The binder, a nanobody, covers a face of the DUF2283 domain-containing protein that is built from both strand and helix residues, with a few loop residues between. Oily side chains are interspersed there with lysines, so the surface offers greasy patches and positive charge close together. Structures and outcomes alike are computed here: no binding effect reported below was measured in an experiment.

Target sequence: MKEPYLEVTFRHGQPLAAYLYLPRQQGEKSRKTAKAGQGLIIDFGESGNPIGIEITAPSNVTADDINCVLVKLGLSRISNKELAPLHAA

Starting nanobody sequence: QVQLAESGGGLVQPGGSLRLSCSASGGDFGSFIYGWYRQAPGKQRELVASIFSNYGDITNYADSVKGRFTISRDNVEKRVYLEMNNLKPEDTAVYYCNALAFAKEYWGQGTQVTVSS

Computed backbone of the complex, before any changes:
Amino acid sequence: MKEPYLEVTFRHGQPLAAYLYLPRQQGEKSRKTAKAGQGLIIDFGESGNPIGIEITAPSNVTADDINCVLVKLGLSRISNKELAPLHAA
Amino acid sequence: QVQLAESGGGLVQPGGSLRLSCSASGGDFGSFIYGWYRQAPGKQRELVASIFSNYGDITNYADSVKGRFTISRDNVEKRVYLEMNNLKPEDTAVYYCNALAFAKEYWGQGTQVTVSS
């Protein structure tokens, strides 16, 4: 099982969107989603487990907002250092 | 403004059952993520169960309660439930209803559950 992985898409040097990959089975695709607040969408795979978090407005969310969602999913928190690219200038 | 109120706590013997209820007001009930947390004396508050607003409801449970506790909701009555079966002394805690709505957490005042002979 892989560790969580954050991808950030930048435009003109600013974070435009991000995706937090969560540990998943090989080839598992998103089957259901749930809103988790402004700009956060949880993707659930075919097994019903969380497989990712869509971050559609990085400037509107904090590391604490993301970690609050992770706790509700029964997952470990991610350090602010690992989430720092979300707000890179 | 979301307001949460818990009920259903009490004293129960080991092996017994309780059903906690959380009434929610002041928001769109169906769009919230709800959870039950508990805090035992001298310990940190911990997630017990969560339910994600989605067609078909998605639930999550702490390992210590899987198979014994069931979270559910009633969209008509705007309530969230925690059915607790086969209770153990380590389940003794104050239980809190929690809602996450639009990046803001809301907490109830808590209801005491005591499991003792």

Residues are numbered sequentially along each chain as shown, not by an antibody scheme. On the target, the strand residues of this face are Lys32 to Gly37, Ile42 and Phe44. The helix residues are Asp65, Cys68, Val69, Val71, Lys72 and Leu73, and Gln38, Gly48 and Gly74 lie in loops. The binder reaches them mainly through its three variable loops, CDR1, CDR2 and CDR3. Each mutant was compared with the incumbent, the best design at that point, which at first was the starting nanobody.

### Mutant 1: L100W and A103I

Both mutations enlarged hydrophobic side chains in CDR3, L100W exchanging leucine for an aromatic ring and A103I replacing a small alanine with a branched chain. Predicted binding was reduced, and the starting nanobody remained the incumbent. Neither it nor the mutant was modelled in a reliable position on the target, so no contact of Leu100 or Ala103 could be compared with those of their replacements. The contacts therefore do not explain the result, and the two mutations cannot be separated.

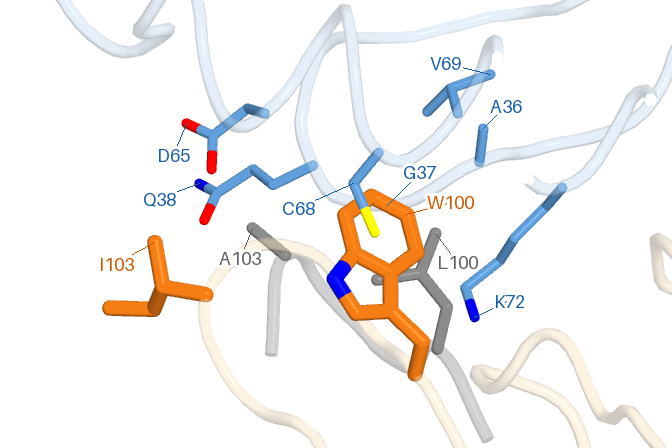
Close-up of L100W and A103I, with the old side chains in gray, the new ones in orange and target residues, including Ala36, Gln38, Cys68 and Lys72, in blue. Throughout, dashed lines are the polar contacts of just the one model drawn; the text counts only contacts that most of the models share.

### Mutant 2: N54T and I58V

This mutant changed two CDR2 positions: N54T swapped an amide for a smaller hydroxyl-bearing side chain, and I58V trimmed a hydrophobic one slightly. Predicted binding was unchanged, and neither mutation was carried forward. Both are modest changes in size, and I58V keeps the side chain's oily character. The placement of both designs on the target was still too uncertain for contacts to be read, so the model gives no structural reason for the tie.

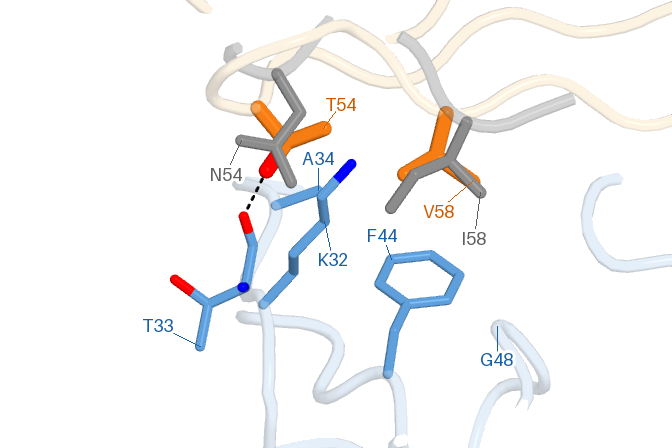
Close-up of N54T and I58V, with target residues including Lys32, Ala34 and Phe44.

### Mutant 3: N54E and F102N

Here N54E introduced a negative charge in CDR2, while F102N replaced a large aromatic side chain in CDR3 with a small polar one. Predicted binding was improved, and the mutant became the incumbent, carrying both mutations forward. Glu54 had no lasting contact with the target, and Asn102 made only marginal contact with target Ala36, Gly37 and Gln38. Neither new side chain thus accounts for the gain by its own contacts. What did change was that the binder now had a readable modelled position, though the pair was tested only together and the credit cannot be divided.

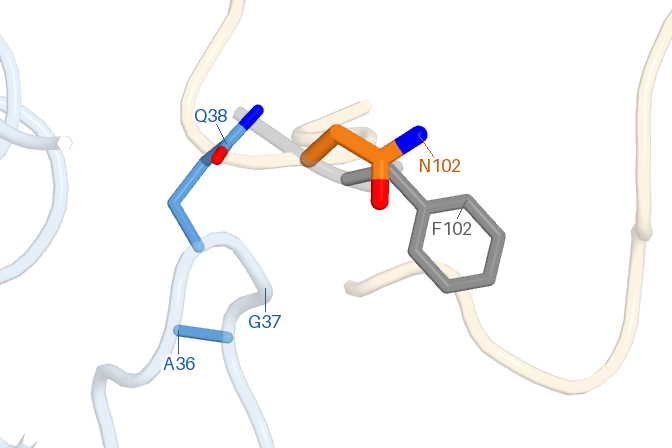
Close-up of F102N, with target residues Ala36, Gly37 and Gln38.

### Mutant 4: I58P and A103F

I58P put a rigid proline into CDR2, and A103F put a bulky aromatic ring into CDR3. Predicted binding was unchanged, so the incumbent was kept. In the incumbent, Ile58 lay against target Lys32 and Phe44; Pro58 kept only the Phe44 contact. Ala103 had shared a backbone-to-backbone hydrogen bond with target Ala36 and touched Gln38 and Asp65. Phe103 no longer showed that bond but spread over target Gly37, Gln38, Leu40, Val61 and Asp65. The salt bridge from binder Asp57 to target Lys32 also disappeared. The new hydrophobic contact may have offset these losses.

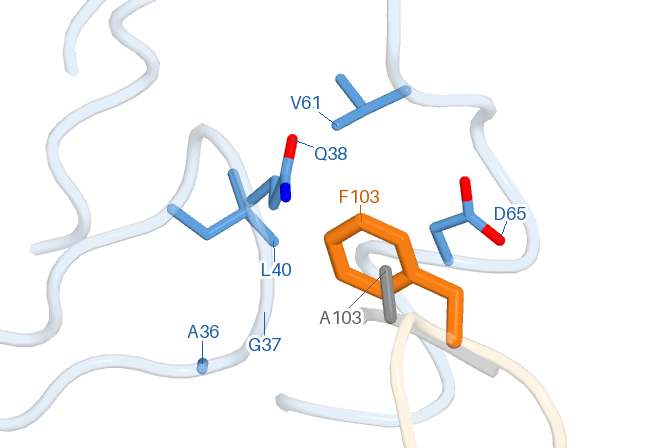
Close-up of A103F, with target residues including Gln38, Leu40, Val61 and Asp65.

### Mutant 5: D57G and A103F

D57G removed an acidic side chain from CDR2, and A103F again placed phenylalanine in CDR3. Predicted binding was again unchanged, and neither mutation was kept. Asp57 had formed a salt bridge with target Lys32, whereas Gly57, having no side chain, made no lasting contact. Phe103 covered the same wider patch as in the previous mutant, once more without the hydrogen bond to target Ala36, and binder Leu100 gained a contact with target Cys68. As before, added hydrophobic contact possibly balanced the loss of a charge pair.

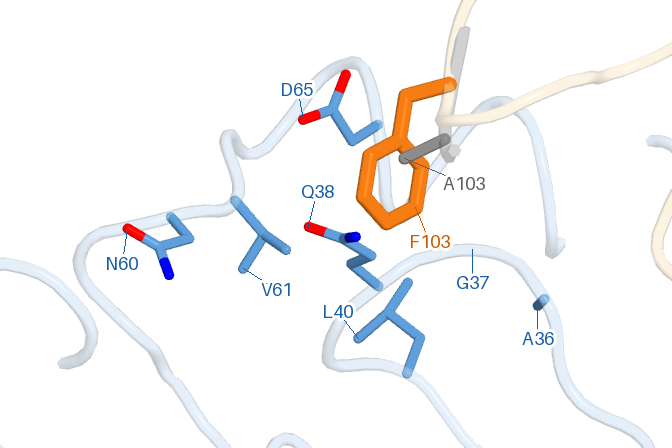
Close-up of A103F beside D57G, with target residues including Gln38, Leu40, Val61 and Asp65.

### Mutant 6: S53T and I58P

Both mutations lay in CDR2: S53T added a methyl group to a small polar side chain, and I58P brought back the proline, this time without a change at position 103. Predicted binding was greatly improved, and both mutations entered the incumbent. Ser53 had made no lasting contact, but Thr53 settled against target Ala34. Pro58 held the same two target residues as Ile58 had, Lys32 and Phe44. The added methyl probably helps threonine fill space beside the small alanine, but no mutant tested S53T or I58P alone, so the size of either contribution is unknown.

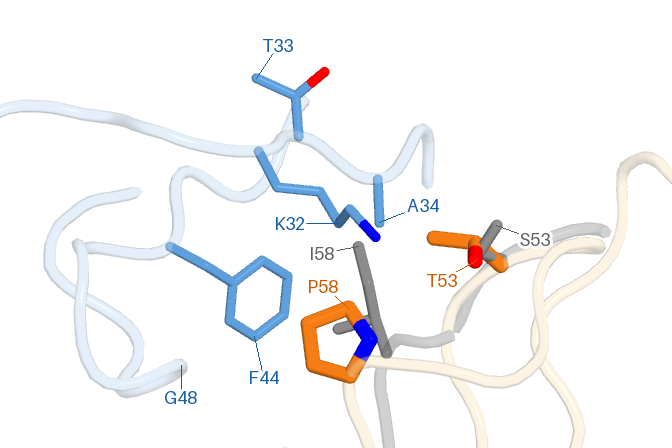
Close-up of S53T and I58P, with target residues including Lys32, Ala34 and Phe44.

### Mutant 7: G56D and A103F

G56D added an acidic side chain to CDR2 next to the existing Asp57, and A103F returned in CDR3. Predicted binding was greatly reduced, and the incumbent stood. Asp56 did form a salt bridge with target Lys32, where Gly56 had made no lasting contact, but the one from Asp57 vanished, so one charge pair merely replaced another. Phe103 again reached widely, from target Ala36 to Asp65, while the backbone hydrogen bond of Ala103 was lost. Thr53 left target Ala34 and Glu105 left Cys68, though CDR1 Ile33 gained Lys72. The lost contacts suggest a disturbed fit, but not which mutation caused it.

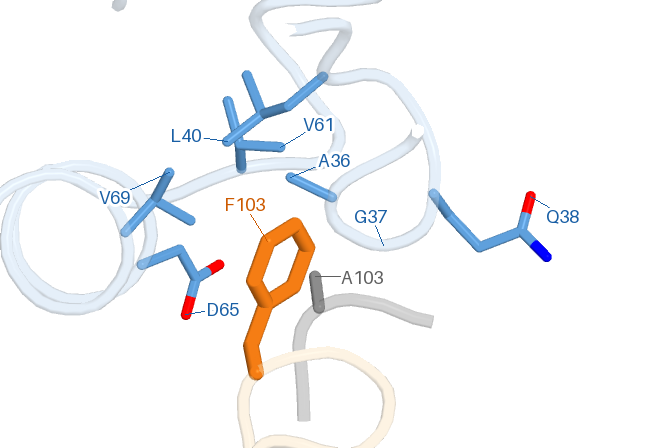
Close-up of A103F beside G56D, with target residues including Ala36, Gln38, Leu40 and Asp65.

### Mutant 8: S31E and G56D

S31E placed a negative charge in CDR1, and G56D again placed one in CDR2. Predicted binding was greatly reduced, and neither mutation was adopted. Ser31 had only grazed target Lys35; Glu31, despite its opposite charge, made no lasting contact. Asp56 once more took over the salt bridge to target Lys32 from Asp57. Tyr55 gained contact with Lys32, but Thr53 lost Ala34, and Asn60 lost its side-chain hydrogen bond to the backbone of target Lys72. Acidic side chains suit a lysine-rich surface in principle, yet here the new charge pair apparently did not repay what was lost.

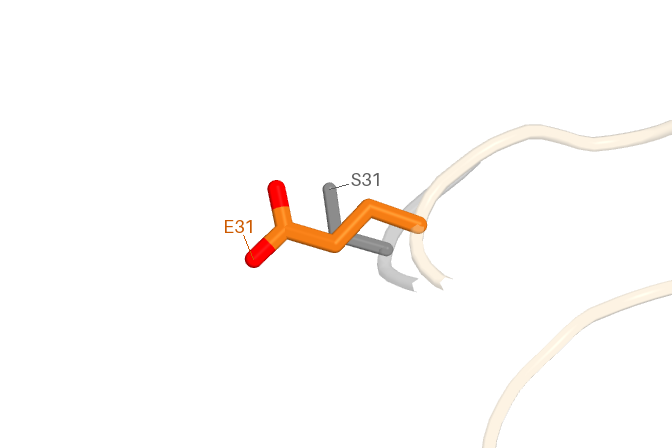
Close-up of S31E, where no target residue lies near enough to be drawn.

### Mutant 9: D57Y and E105A

D57Y exchanged an acid for a large aromatic side chain in CDR2, and E105A cut a CDR3 glutamate back to a methyl group. Predicted binding was greatly reduced, leaving the incumbent in place. Asp57 had held target Lys32 by a salt bridge, and Glu105 had held Lys72 by another while also touching Cys68. The mutant's position on the target could not be modelled reliably, so no replacement contacts can be described. Both mutations removed a negative charge that had faced a lysine, which likely contributed.

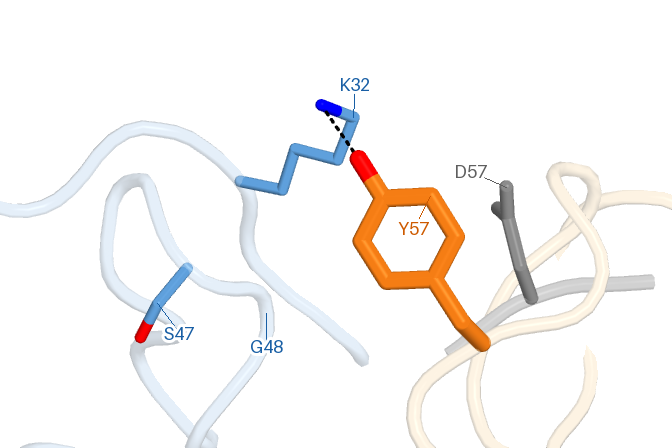
Close-up of D57Y, with target residues Lys32, Ser47 and Gly48.

### Mutant 10: G56D and D57G

Together, these mutations moved the CDR2 acid one place along the chain, from position 57 to position 56. Predicted binding was greatly reduced, and the incumbent was retained. Before the change, Gly56 had no lasting contact and Asp57 paired with target Lys32. Afterwards the modelled placement was too uncertain to show whether Asp56 took over that pairing. Net charge was the same, so the result suggests that the acid's location matters as well as its presence.

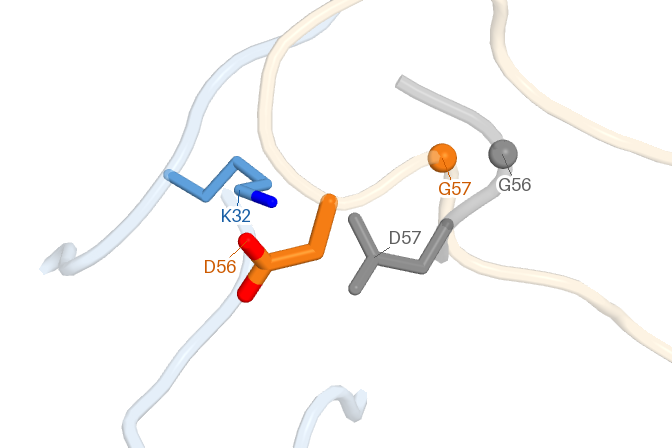
Close-up of G56D and D57G, laid onto the incumbent's pose, with target residue Lys32.

### Mutant 11: D57G and A103F

This was the pair from mutant 5, now tested in an incumbent that also carried Thr53 and Pro58. Predicted binding was greatly reduced, and the incumbent was unchanged. Gly57 left only a slight touch on target Lys32 in place of the salt bridge. Phe103 made broad contact, extending to target Val69, but without the backbone hydrogen bond to Ala36. Ile33 gained Lys72, and Leu100 gained Cys68 and Val69. Against that, Thr53 lost Ala34, Asn60 lost its bond to the Lys72 backbone, and Glu105 lost Cys68. Wider hydrophobic contact evidently did not compensate in this background.

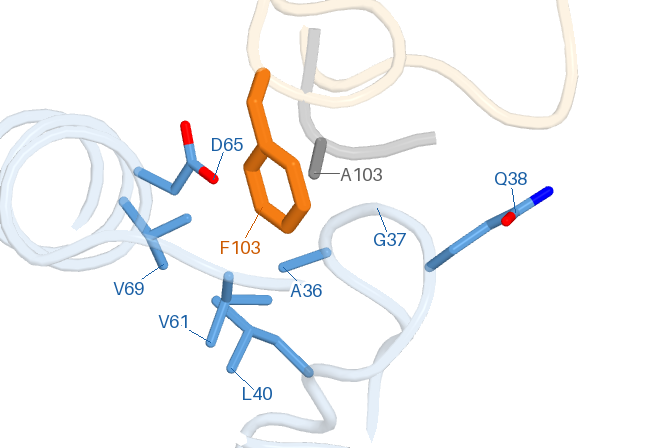
Close-up of A103F beside D57G, with target residues including Ala36, Gln38, Asp65 and Val69.

### Mutant 12: F52D and E105Y

F52D replaced a CDR2 aromatic ring with an acid, and E105Y replaced a CDR3 acid with an aromatic ring. Predicted binding was greatly reduced, so both mutations were dropped. Phe52 had rested on target Ile42, Phe44, Lys72 and Leu73, and Glu105 had paired with Lys72 while touching Cys68. No dependable arrangement emerged for the mutant. A small charged group is a poor substitute for a ring on an oily patch, which is a plausible part of the cause.

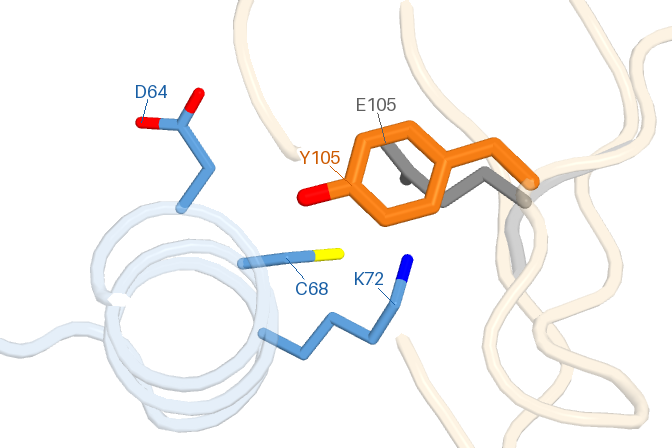
Close-up of E105Y, laid onto the incumbent's pose, with target residues Asp64, Cys68 and Lys72.

### Mutant 13: F52T and L100Q

F52T shrank the same CDR2 aromatic side chain, and L100Q made a CDR3 leucine polar. Predicted binding was greatly reduced, and the incumbent held. Phe52 had covered the patch around target Phe44 and Leu73, while Leu100 had lain against Ala36 and Lys72. The contacts of Thr52 and Gln100 could not be read with confidence. Both mutations gave up hydrophobic character, a likely but unseparated cause.

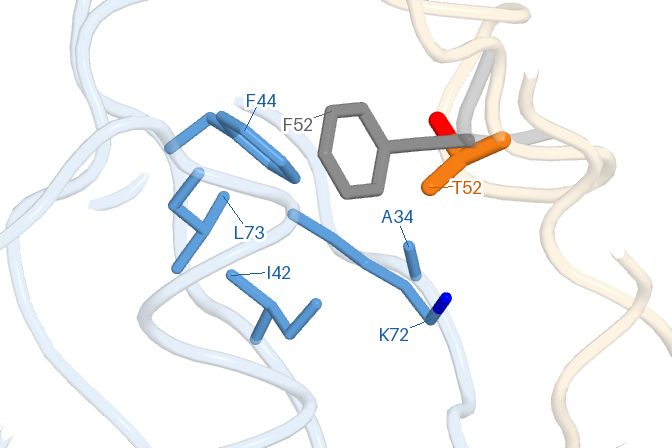
Close-up of F52T, laid onto the incumbent's pose, with target residues including Ile42, Phe44, Lys72 and Leu73.

### Mutant 14: S50G and F52S

S50G stripped the side chain from one CDR2 position, and F52S put a small hydroxyl-bearing one at another. Predicted binding was greatly reduced, with no change of incumbent. The Ser50 side chain had hydrogen-bonded to the backbone of target Lys72, which glycine cannot do, and Phe52 had filled its usual hydrophobic patch. The mutant lacked a trustworthy pose. Loss of the ring is again a reasonable suspect, though S50G may have contributed.

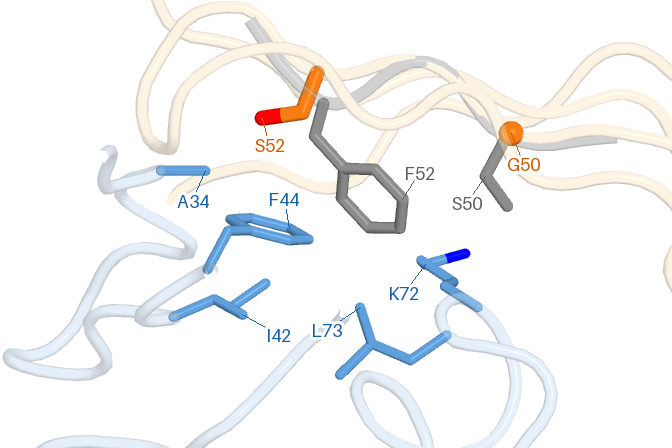
Close-up of S50G and F52S, laid onto the incumbent's pose, with target residues including Ile42, Phe44, Lys72 and Leu73.

### Mutant 15: D57N and N98M

D57N neutralized the CDR2 acid while nearly preserving its size, and N98M replaced a polar CDR3 side chain with an oily one. Predicted binding was greatly reduced, and neither mutation was retained. Asp57 had been salt-bridged to target Lys32, and Asn98 hydrogen-bonded to Lys72. How the mutant would sit was unclear. Asparagine has no charge with which to form a salt bridge, and methionine is a poor hydrogen-bonding partner, so both polar links were probably weakened.

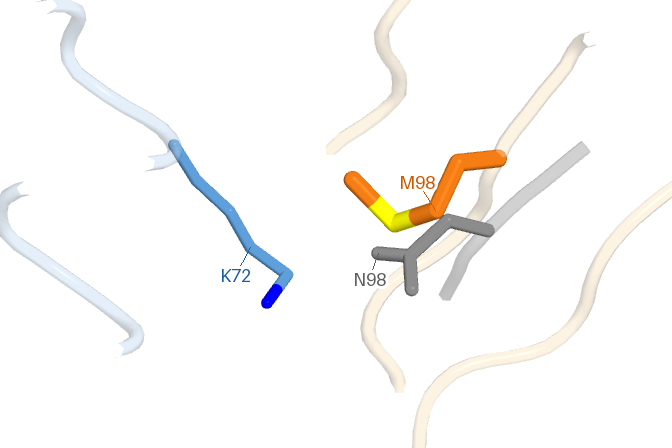
Close-up of N98M, with target residue Lys72.

### Mutant 16: N98W and A103N

In CDR3, N98W introduced a large aromatic side chain and A103N a polar one. Predicted binding was greatly reduced, and the incumbent persisted. Asn98 had hydrogen-bonded to target Lys72, while Ala103 had joined its backbone to that of Ala36 and touched Gln38. The model did not place the mutant firmly enough to show what became of these links. Tryptophan's bulk may not fit where asparagine sat, but A103N could equally be responsible.

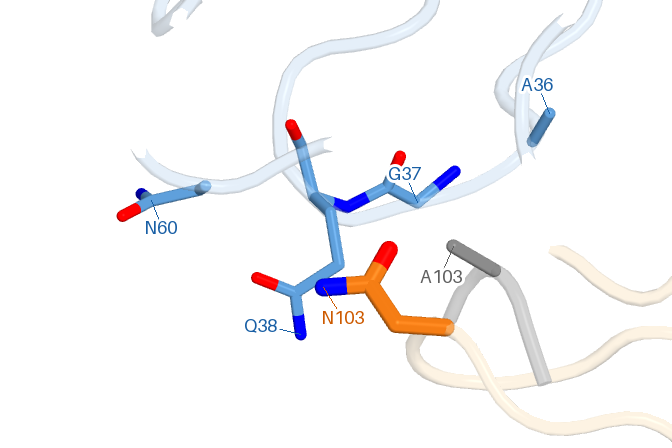
Close-up of A103N, laid onto the incumbent's pose, with target residues including Ala36, Gly37 and Gln38.

### Mutant 17: L100E and N102S

L100E put a charge in place of a CDR3 leucine, and N102S shortened a nearby polar side chain. Predicted binding was greatly reduced, and the incumbent was not replaced. Leu100 had lain against target Ala36 and Lys72, while Asn102 had only brushed Ala36, Gly37 and Gln38. No settled pose was available for the mutant. Losing the leucine's oily surface is the likelier cause, since Asn102 had little contact to lose, but this remains an inference.

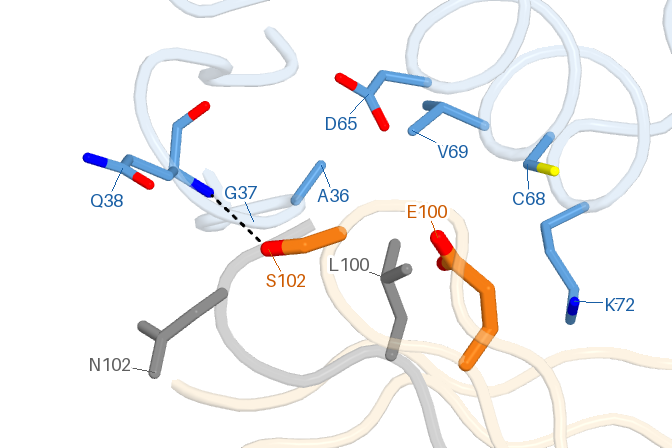
Close-up of L100E and N102S, with target residues including Ala36, Gln38, Cys68 and Lys72.

The best design overall was therefore the one reached with mutant 6, which differs from the starting nanobody by S53T, N54E, I58P and F102N. Its predicted binding was greatly improved over the start, and its modelled interface carries moderate confidence.

Final nanobody sequence: QVQLAESGGGLVQPGGSLRLSCSASGGDFGSFIYGWYRQAPGKQRELVASIFTEYGDPTNYADSVKGRFTISRDNVEKRVYLEMNNLKPEDTAVYYCNALANAKEYWGQGTQVTVSS

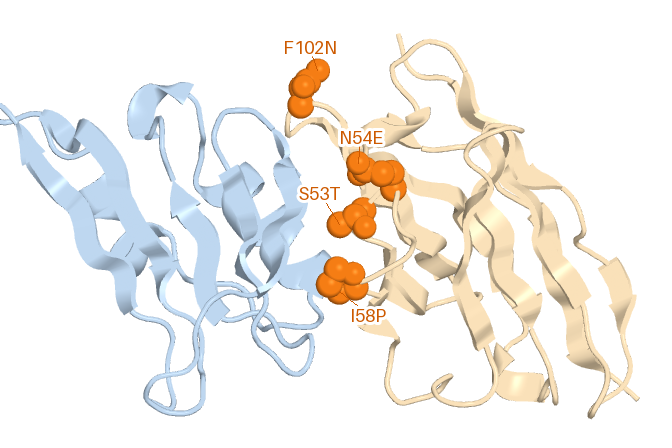
The whole final complex, with the target in pale blue, the binder in pale orange and the side chains that differ from the start as orange spheres.

### What this target wants from a binder

The predictions favor a binder that combines an oily CDR2 center with well-placed polar and acidic groups around the target's lysines. At position 52 they favor a large aromatic side chain, which covers target Ile42, Phe44, Lys72 and Leu73. Aspartate, threonine and serine there all accompanied large predicted losses, although always beside a second mutation. Threonine at 53 and proline at 58 are favored as a pair, lying against Ala34 and against Lys32 with Phe44.

An acid at position 57 is favored for pairing with target Lys32. Glycine there was tolerated in the earlier incumbent, but every replacement tried in the later one coincided with a large loss. Adding an acid at 56 is best avoided, since it never came with a gain, even when it formed its own salt bridge. Glutamate at 105 appears to serve target Lys72 in a similar way, and both alanine and tyrosine there accompanied losses.

Lys72 is also met by hydrogen bonds from the side chains of Ser50, Asn60 and Asn98, and from Tyr37, so small or medium polar groups suit its surroundings. Tyr37 and Asn60 were never mutated, and the other two changed only alongside a partner. In CDR3, leucine is favored at 100 over tryptophan, glutamine or glutamate. At 103, small alanine lets the backbone bond with target Ala36; phenylalanine gained contact area but never improved predicted binding, and isoleucine and asparagine fared worse.

Glu54 and Asn102 came in together with a predicted improvement, yet their own contacts do not explain it. Because every mutant combined two mutations, these preferences are best treated as hypotheses for testing one position at a time.